# Reading an antibody interface on a DUF6504 protein

The target is a DUF6504 domain-containing protein from Bacillota, possibly one domain of it. The binder, an antibody Fv, covers a surface of strands and loops that mixes aromatic rings, arginines and exposed backbone.

Target: MGLVDQPVQAWADAQGRPAAFLWRGVRRRVVEILDEWRELGRWWEGDPPEERYVYRVRTEDGGVYEIEYRRPAGRWFLYKVWD

Starting binder: VH: EVKLHQSGAELVNPGASVKISCKAPGYLFLLFSMEWVKQRPGHGLEWIGEINPDSGETNYNEKFKDKATFTADTSSNTAYMQLSSLTSDDSAVYYCAKWHFHYWGQGTTVTVSS VL: DIELTQSPSSMYASLGERVTITCKASQDINDFLNWFQQKPGKSPKTLIYHADVLEDGVPSRFSGSGSGQDYSLIISSLEFEDMGIYYCLQLSDKPLTFGGGTKLELK

Folding the sequences together gives this model.
């Protein structure tokens, strides 16, 4: 398990959930959404306003990842790797 | 079914400007960029650029950076593309698209008179 | 800019025939490729996204395949309503670029 917190190129389905992302030069196809939630940034502590749509996903190769879409910037991030 | 609704056809004079609107349901509007696409007979489909309607950030195809200007209004869930200094080459059908092209508008025909 | 070369530019096919349309990219696009169908007077309709994922509501006779620079759209058994123009689009790098299109007509 490791924190990554890096932007990634990702593709969403028609419902806005991650369908695939590119990690270390390899396409990671999502086969299961294990969990999903929303996190608000720590704006009460002075952080810039940010809302994160977080998805814990299983990929075709069996990996487990936390992928998130961060607004307003409109970017996907790989937050955490579980394998 | 059409999730994105564009403004109607335009007949305009050379040198004028036109502003095309694209309205989305609120649940579609804020997330991901609004894309703009041009289609002319014999020229296929061309990506004009995109706007993040949440941040206002834009990204233009170099070919169109002096032609198109994008704006977005979150209170009305409407994005706009303004085309300036119109010539006959700007006569085309213009589309908006959303959510990595899962959703398309119905198209807006712009005709620049000769 | 990434160039997409579609082949063929046009074709005739018979009902029930297997149809294959190809899209070749000038560089690796990591499966960030969509396929669209456009019928006369209509906006494009997404058939396949991310190279091989079928859009909801699209008939199962449509499929996508390929990787790297070489991608294909396959119609396993052509039906009358499949006539139209097919486009690929790469979403790997900006500017986003479309293939030149493939016109599919009934023989």
């Amino acid at each position: 398990m490791g924190l990554v917190d890096q932007p990634v190129q990702a593709w969403a389905d028609a419902q806005g959930r991650p369908a695939a992302f590119l990690w270390r030069g390899v396409r990671r196809r999502v086969v299961e959404i294990l969990d999903e939630w929303r996190e608000l940034g720590r704006w009460w502590e002075g952080d810039p306003p940010e809302e994160r749509y977080v998805y814990r996903v299983r990929t075709e190769d069996g990996g487990v990842y936390e992928i998130e879409y961060r607004r307003p910037a409109g970017r996907w991030f790989l937050y955490k790797v579980w394998d | 079914e059409v999730k994105l609704h564009q403004s109607g056809a335009e007949l305009v004079n050379p040198g004028a400007s036109v502003k095309i609107s694209c309205k989305a349901p609120g649940y579609l509007f804020l997330l991901f960029s609004m894309e703009w696409v041009k289609q002319r007979p014999g020229h296929g489909l061309e990506w004009i650029g995109e706007i993040n309607p949440d941040s206002g950030e834009t990204n233009y195809n170099e070919k169109f950076k002096d032609k198109a200007t994008f704006t977005a209004d979150t209170s009305s869930n409407t994005a706009y593309m303004q085309l300036s200094s119109l010539t006959s080459d700007d006569s085309a059908v213009y589309y908006c698209a959303k959510w990595h092209f899962h959703y398309w508008g119905q198209g807006t025909t712009v005709t620049v008179s000769s | 800019d990434i160039e997409l070369t579609q082949s063929p530019s046009s074709m005739y096919a018979s009902l029930g025939e297997r149809v294959t349309i190809t899209c070749k990219a000038s560089q690796d696009i990591n499966d960030f490729l969509n396929w669209f169908q456009q019928k006369p007077g209509k906006s494009p309709k997404t058939l396949i996204y991310h190279a091989d994922v079928l859009e909801d509501g699209v008939p199962s006779r449509f499929s996508g395949s390929g990787s790297g620079q070489d991608y294909s759209l396959i119609i396993s058994s052509l039906e009358f309503e499949d006539m139209g123009i097919y486009y690929c689009l790469q979403l790997s790098d900006k500017p986003l670029t479309f293939g030149g299109g493939t016109k599919l007509e009934l023989k």

All structures and binding outcomes here are computational estimates, and none has been measured. Binder residues are labelled HC (heavy chain) or LC (light chain), numbered sequentially along each; unlabelled residues are the target's. Each mutant is built on, and compared with, the best design so far.

## 1. HC F32V

The predicted effect of HC F32V is a large reduction in binding. In CDR-H1, HC Phe32 lies against Ala12, Gly16, Tyr69 and Trp76, with a backbone hydrogen bond to Tyr69. Valine yields no reliable pose, suggesting that the starting design depends on this ring for anchorage.

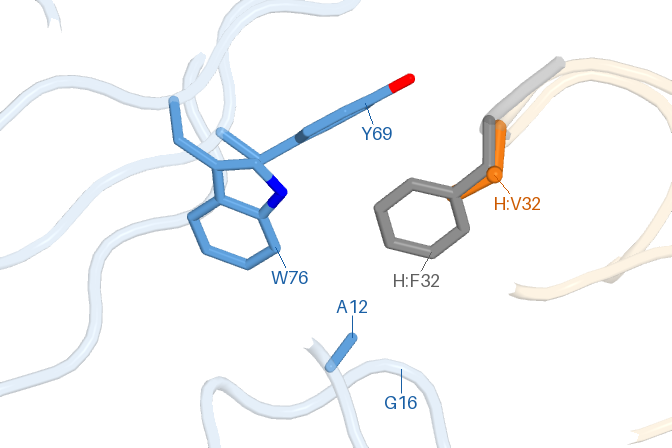
HC F32V near target Ala12, Gly16, Tyr69 and Trp76, with the old side chain gray, the new one orange and the target blue. Each close-up shows one of several predicted models, with close polar atoms joined by dashes; the discussion ignores those that don't recur across predictions.

## 2. HC W99T

HC W99T, modelled against the target, shows essentially no change in affinity. In CDR-H3, HC Trp99 covers Ala14, Gln15 and Gly16, whereas threonine only grazes Asp13 and Ala14. HC His100 gains contact with Ala12. The large ring seems dispensable, but the starting design stays.

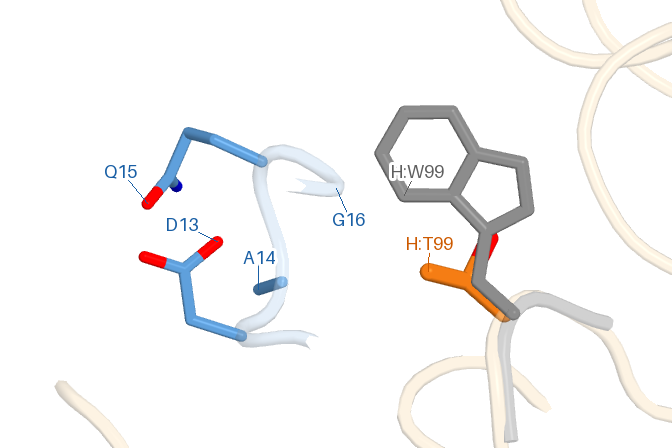
HC W99T beside target Asp13, Ala14, Gln15 and Gly16.

## 3. HC H100D

The HC H100D mutant's predicted grip is tighter than before. Both histidine and aspartate touch Trp11 and hydrogen-bond to the Ala12 backbone, so the contacts do not explain the gain. A carboxylate may simply be the better hydrogen-bond acceptor here. This replacement is carried forward.

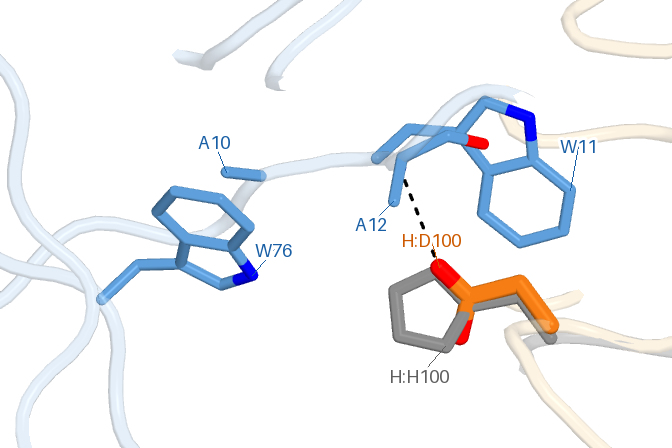
HC H100D with target Trp11, Ala12 and Trp76.

## 4. HC L30V + D100P

Given HC L30V + D100P, the binder is expected to bind far worse. No dependable pose emerges. Valine shortens HC Leu30, which rests on Arg71, while proline constrains CDR-H3 and lacks the polar groups HC Asp100 can offer Ala12. Either could be responsible.

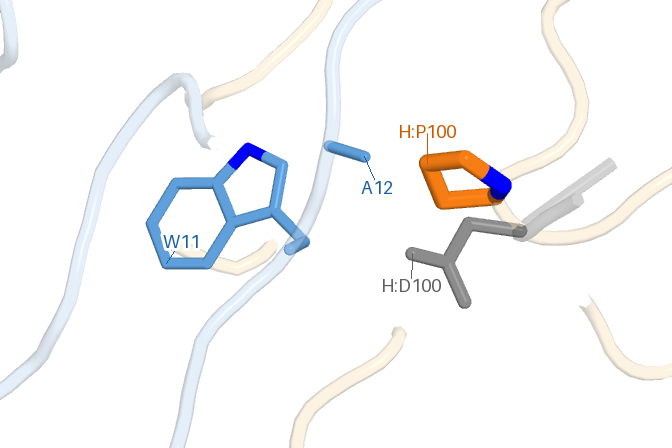
HC D100P near target Trp11 and Ala12.

## 5. HC N52Y + W99V + D100S

With HC N52Y + W99V + D100S, modelled binding is looser than in the best design so far. In CDR-H2, HC Tyr52 trades hydrogen bonds to the Pro72 and Ala73 backbone for one to Arg75 and contact with Gly74. HC Val99 only brushes the target, and HC Ser100 lets go of Trp11 and Ala12. Since HC 99 has already tolerated shrinking, the other two replacements are likelier causes.

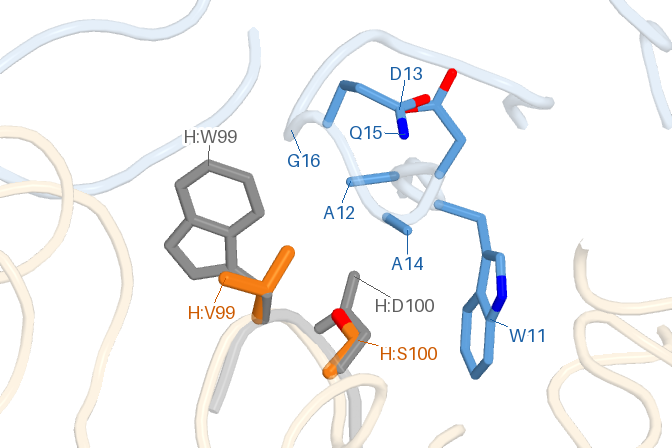
HC W99V + D100S along target Trp11 to Gly16.

## 6. HC D54L + LC F32I + LC Y49D

After HC D54L + LC F32I + LC Y49D, the binder is predicted to bind much more loosely. It has no convincing pose. The replacements remove HC Asp54's salt bridge to Arg71, take LC Phe32's ring off Gln9 and Trp11, and put a negative charge in the framework beside Asp13. Their effects cannot be separated.

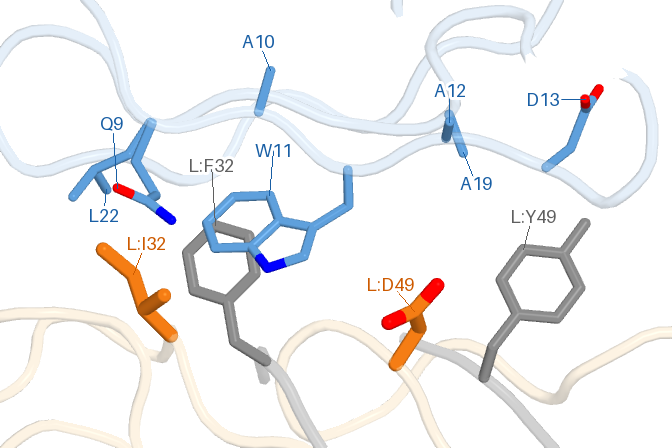
LC F32I + Y49D near target Gln9, Trp11 and Asp13.

## 7. LC D31T + F32E + S92N

The computed effect of LC D31T + F32E + S92N is a steep drop in binding. In CDR-L1, LC Thr31 reduces a salt bridge with Arg27 to a hydrogen bond, and LC Glu32 hydrogen-bonds to Trp11 but leaves Gln9. LC Asn92 keeps the backbone bond to Gln9, while HC Leu30 loses Arg71. The new bonds probably cannot repay losing an ion pair and placing a charge against Trp11.

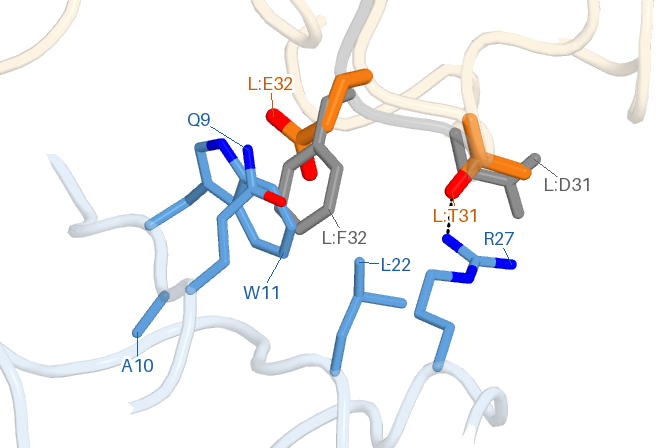
LC F32E + D31T with target Gln9, Trp11 and Arg27.

## 8. HC N52L + HC S55G + LC F32Y

HC N52L + HC S55G + LC F32Y, modelled against the target, shows a large loss in affinity. HC Leu52 touches Gly74, but its side chain cannot hydrogen-bond to the Pro72 and Ala73 backbone. HC Gly55 gives up Pro72. LC Tyr32 keeps its packing and adds a hydrogen bond to Gln9, though LC Asn30 loses Leu22. Weakened CDR-H2 attachment is a plausible, unisolated cause.

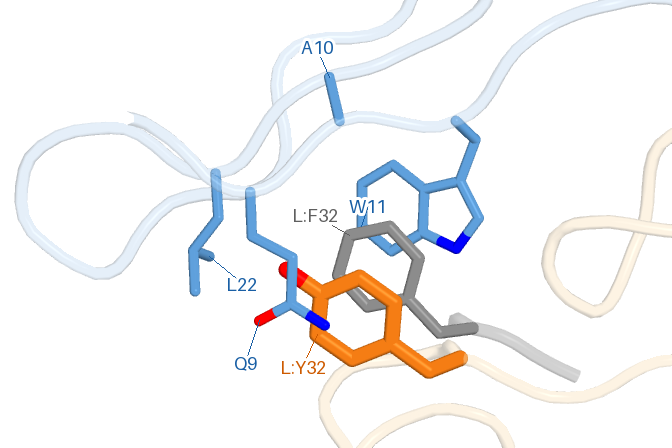
LC F32Y near target Gln9, Trp11 and Leu22.

## 9. LC N34D + Y49F

The LC N34D + Y49F mutant's predicted grip is looser than before. LC 34 makes no lasting contact with either side chain. LC Phe49 keeps Asp13 and adds Trp11, LC His50 gains a backbone hydrogen bond to Arg27, and HC Leu30 loses Arg71. These shifts hardly explain the result, though an unpartnered charge at LC 34 could be costly.

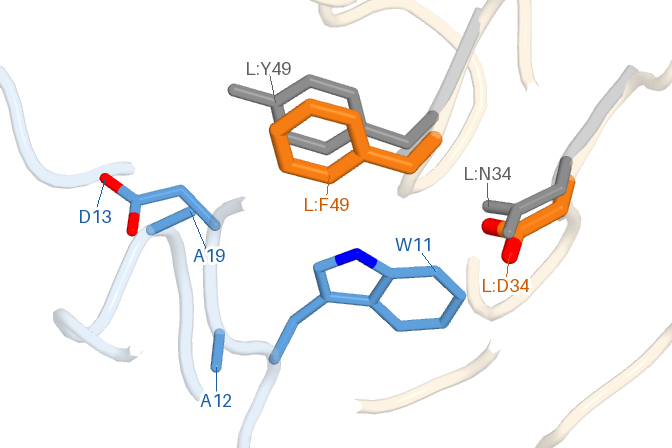
LC Y49F + N34D near target Trp11, Asp13 and Ala19.

## 10. HC D54R

Given HC D54R, the binder is expected to bind far worse. HC Asp54 sits against Arg71 and Pro72 and forms a salt bridge with Arg71; the mutant finds no reliable pose. Arginine presumably turns that attraction into repulsion while adding bulk.

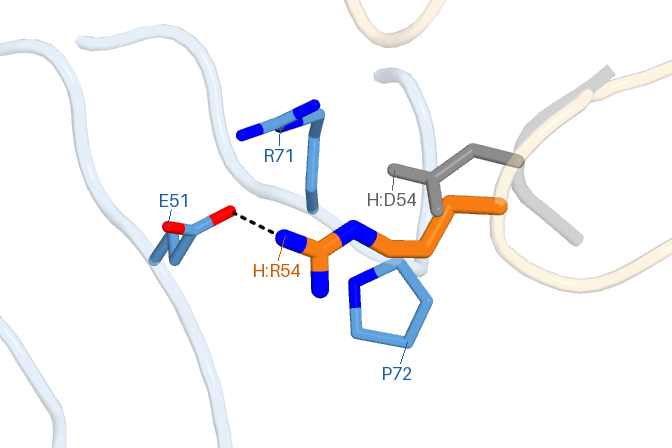
HC D54R near target Glu51, Arg71 and Pro72.

## 11. HC L30W + LC F32L

With HC L30W + LC F32L, modelled binding is tighter than in the best design so far. Where HC Leu30 touches only Arg71, HC Trp30 spreads over Tyr53, Tyr69 and Arg71 and bonds to Tyr69 through its backbone. LC Leu32 keeps Trp11 and exchanges Gln9 for Arg27.

The neighbors adjust: HC Phe32 leaves Tyr69 and gains Trp11, HC Leu31 trades Tyr53 for Gly16, and HC Asn52 bonds to the Gly74 backbone. A broad indole should suit two tyrosines and an arginine, although this pair cannot assign credit. Both replacements are kept.

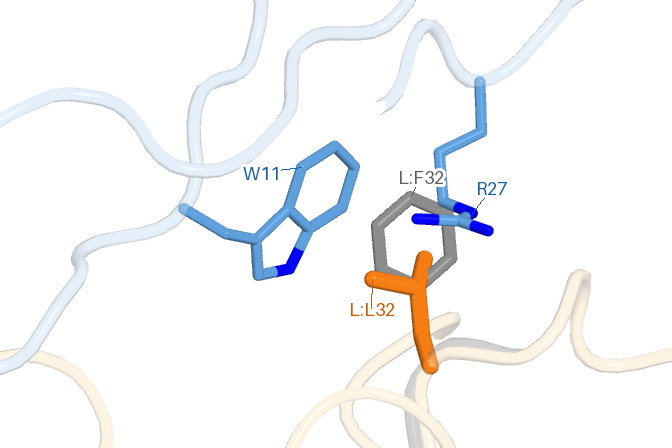
LC F32L with target Trp11 and Arg27, the old binder laid onto the new pose.

## 12. HC F32G + HC W99I + LC S92D

After HC F32G + HC W99I + LC S92D, the binder is predicted to bind more tightly. HC Gly32 gives up packing on Trp11, Ala12, Gly16 and Trp76 but restores the backbone bond to Tyr69. HC Ile99 only skims the target, as does LC 92 before and after. HC Tyr27 now reaches Gln15 and bonds to the Ala14 backbone. HC Asp54 gains Pro72 and keeps its salt bridge, while losing a hydrogen bond to Tyr69 and packing on Arg71 and Gly74.

Why is glycine acceptable where valine was not? Perhaps HC Trp30 now supplies the anchorage, and a smaller, more flexible residue lets the loop settle. All three replacements go forward, with none individually credited.

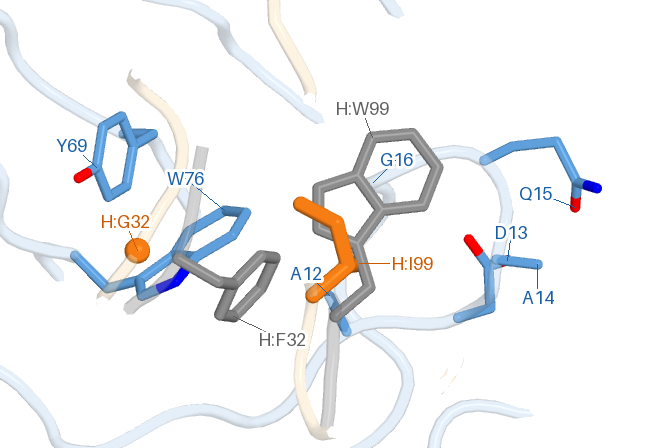
HC W99I + F32G near target Ala12 to Gly16, Tyr69 and Trp76.

## 13. HC W30Q + HC D54Y + LC D52Q

The predicted effect of HC W30Q + HC D54Y + LC D52Q is a large reduction in binding. HC Gln30 hydrogen-bonds to Tyr53 and Arg71 but no longer packs against either tyrosine. HC Tyr54 offers Arg71 a hydrogen bond in place of a salt bridge, and in CDR-L2, LC Gln52 forfeits the salt bridge to Arg29. HC Tyr27 also disengages. Neutral polar contacts appear poor substitutes for the ring and two charges together.

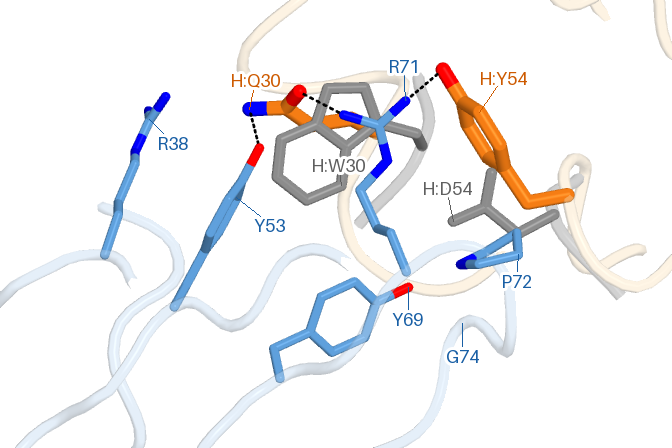
HC W30Q + D54Y with target Tyr53, Tyr69, Arg71 and Pro72.

## 14. HC I99N

HC I99N, modelled against the target, shows a loss in affinity. Asparagine replaces isoleucine's glancing contacts with hydrogen bonds to the Asp13 and Ala14 backbone, but HC Tyr27 loses Ala14 and Gln15. The new bonds may come at that neighbor's expense. Polarity alone is an unlikely explanation, since threonine was tolerated earlier.

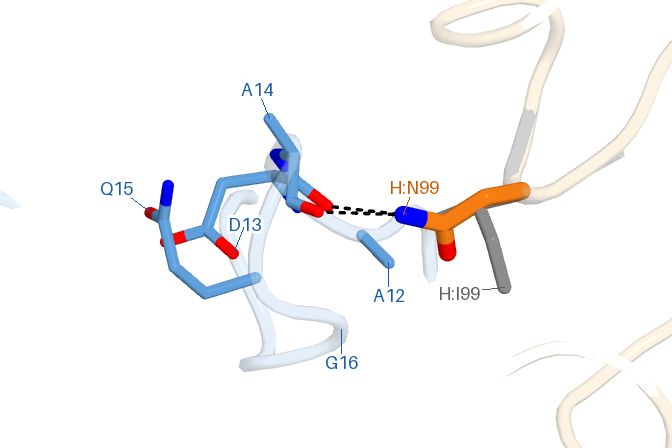
HC I99N along target Ala12 to Gly16.

## 15. HC Y27W + S55L

The HC Y27W + S55L mutant's predicted grip is much looser than before. HC Trp27 loses Gln15 and the hydrogen bond to Ala14, which it now just grazes. HC Leu55 presses on Pro72 and Ala73, which serine only brushes, and HC Ile99 settles against Gly16. The added bulk may shift the binder unfavorably.

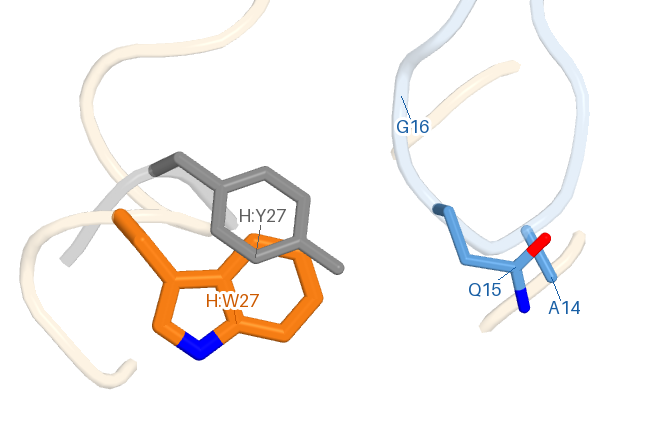
HC Y27W beside target Ala14, Gln15 and Gly16.

## 16. HC Y27W + Y103N

Given HC Y27W + Y103N, the binder is expected to bind about the same. Here HC Trp27 lies against Gln15 and Gly16, while HC Asn103 loses tyrosine's contact with Ala14. Both hydrogen bonds to Ala14 disappear at little apparent cost. This points toward HC S55L as the previous mutant's problem, without proving it. Neither replacement is kept.

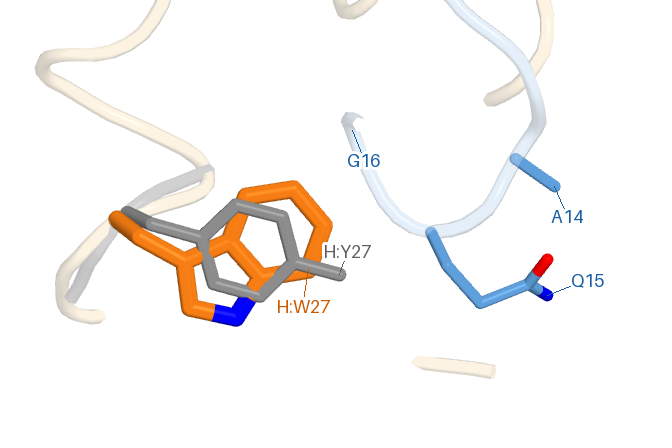
HC Y27W with target Ala14, Gln15 and Gly16.

## 17. HC Y27F

With HC Y27F, modelled binding is on par with the best design so far. Removing the hydroxyl ends the hydrogen bond to Ala14, but the ring stays on Gln15, and HC Leu31 gains Trp76. Ring contact seems sufficient here. Tyrosine is retained.

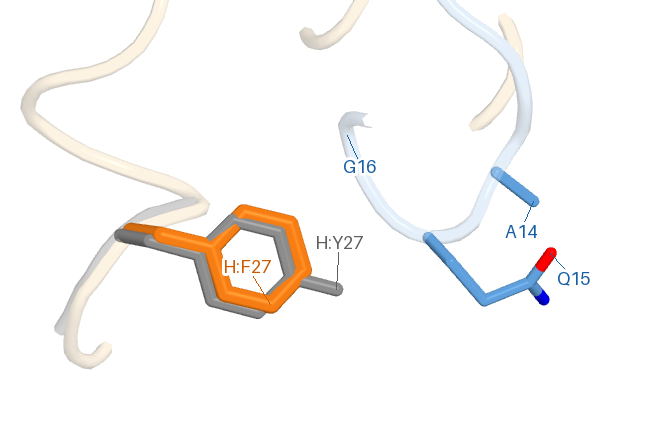
HC Y27F beside target Ala14, Gln15 and Gly16.

## 18. HC W30F

After HC W30F, the binder is predicted to bind much more loosely. Phenylalanine keeps Tyr53, Arg71 and the backbone bond to Tyr69, but no longer packs against Tyr69. HC Tyr27 loses Ala14 and Gln15, and HC Leu31 loses Gly16. This single replacement suggests that the full indole helps position all of CDR-H1.

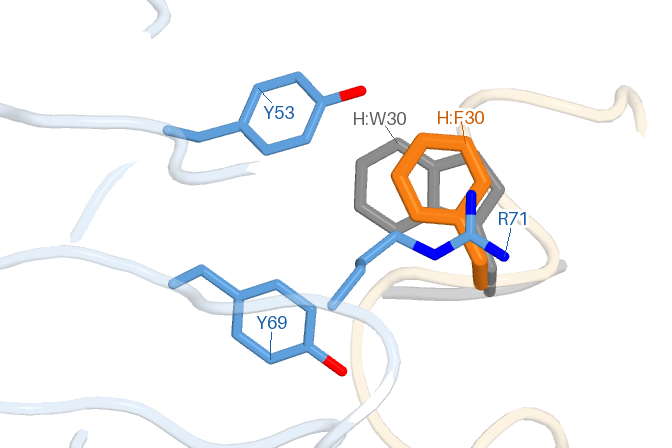
HC W30F against target Tyr53, Tyr69 and Arg71.

## What this target wants from a binder

The best design overall is mutant 12, carrying HC L30W + F32G + W99I + H100D and LC F32L + S92D. It has a confidently modelled interface and is predicted to bind far better than the start.

Final binder: VH: EVKLHQSGAELVNPGASVKISCKAPGYLFWLGSMEWVKQRPGHGLEWIGEINPDSGETNYNEKFKDKATFTADTSSNTAYMQLSSLTSDDSAVYYCAKIDFHYWGQGTTVTVSS VL: DIELTQSPSSMYASLGERVTITCKASQDINDLLNWFQQKPGKSPKTLIYHADVLEDGVPSRFSGSGSGQDYSLIISSLEFEDMGIYYCLQLDDKPLTFGGGTKLELK

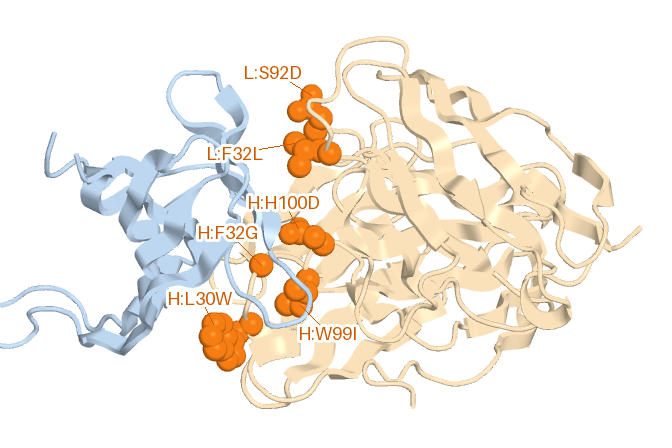
The final complex, with the target pale blue, the binder pale orange and side chains that differ from the start as orange spheres.

The predictions favor tryptophan at HC 30, spanning Tyr53, Tyr69 and Arg71. With it in place, HC 32 can be glycine, bonding to Tyr69 through its backbone. They favor aspartate at HC 100, against Trp11 and the Ala12 backbone, and at HC 54, opposite Arg71.

Evidence from combined replacements also supports aspartates at LC 31 and LC 52, facing Arg27 and Arg29, a nonpolar LC 32 on Trp11, and small polar residues at HC 52 and HC 55 beside Pro72 to Gly74. HC 27 appears to accept any of the tested rings that reaches Gln15, and HC 99 need not be large.

The predictions disfavor shrinking HC 30, removing the ring at HC 32 in favor of valine in the starting design, neutralizing or reversing the charges that face arginines, and adding hydrogen bonds that cost a neighbor its contacts.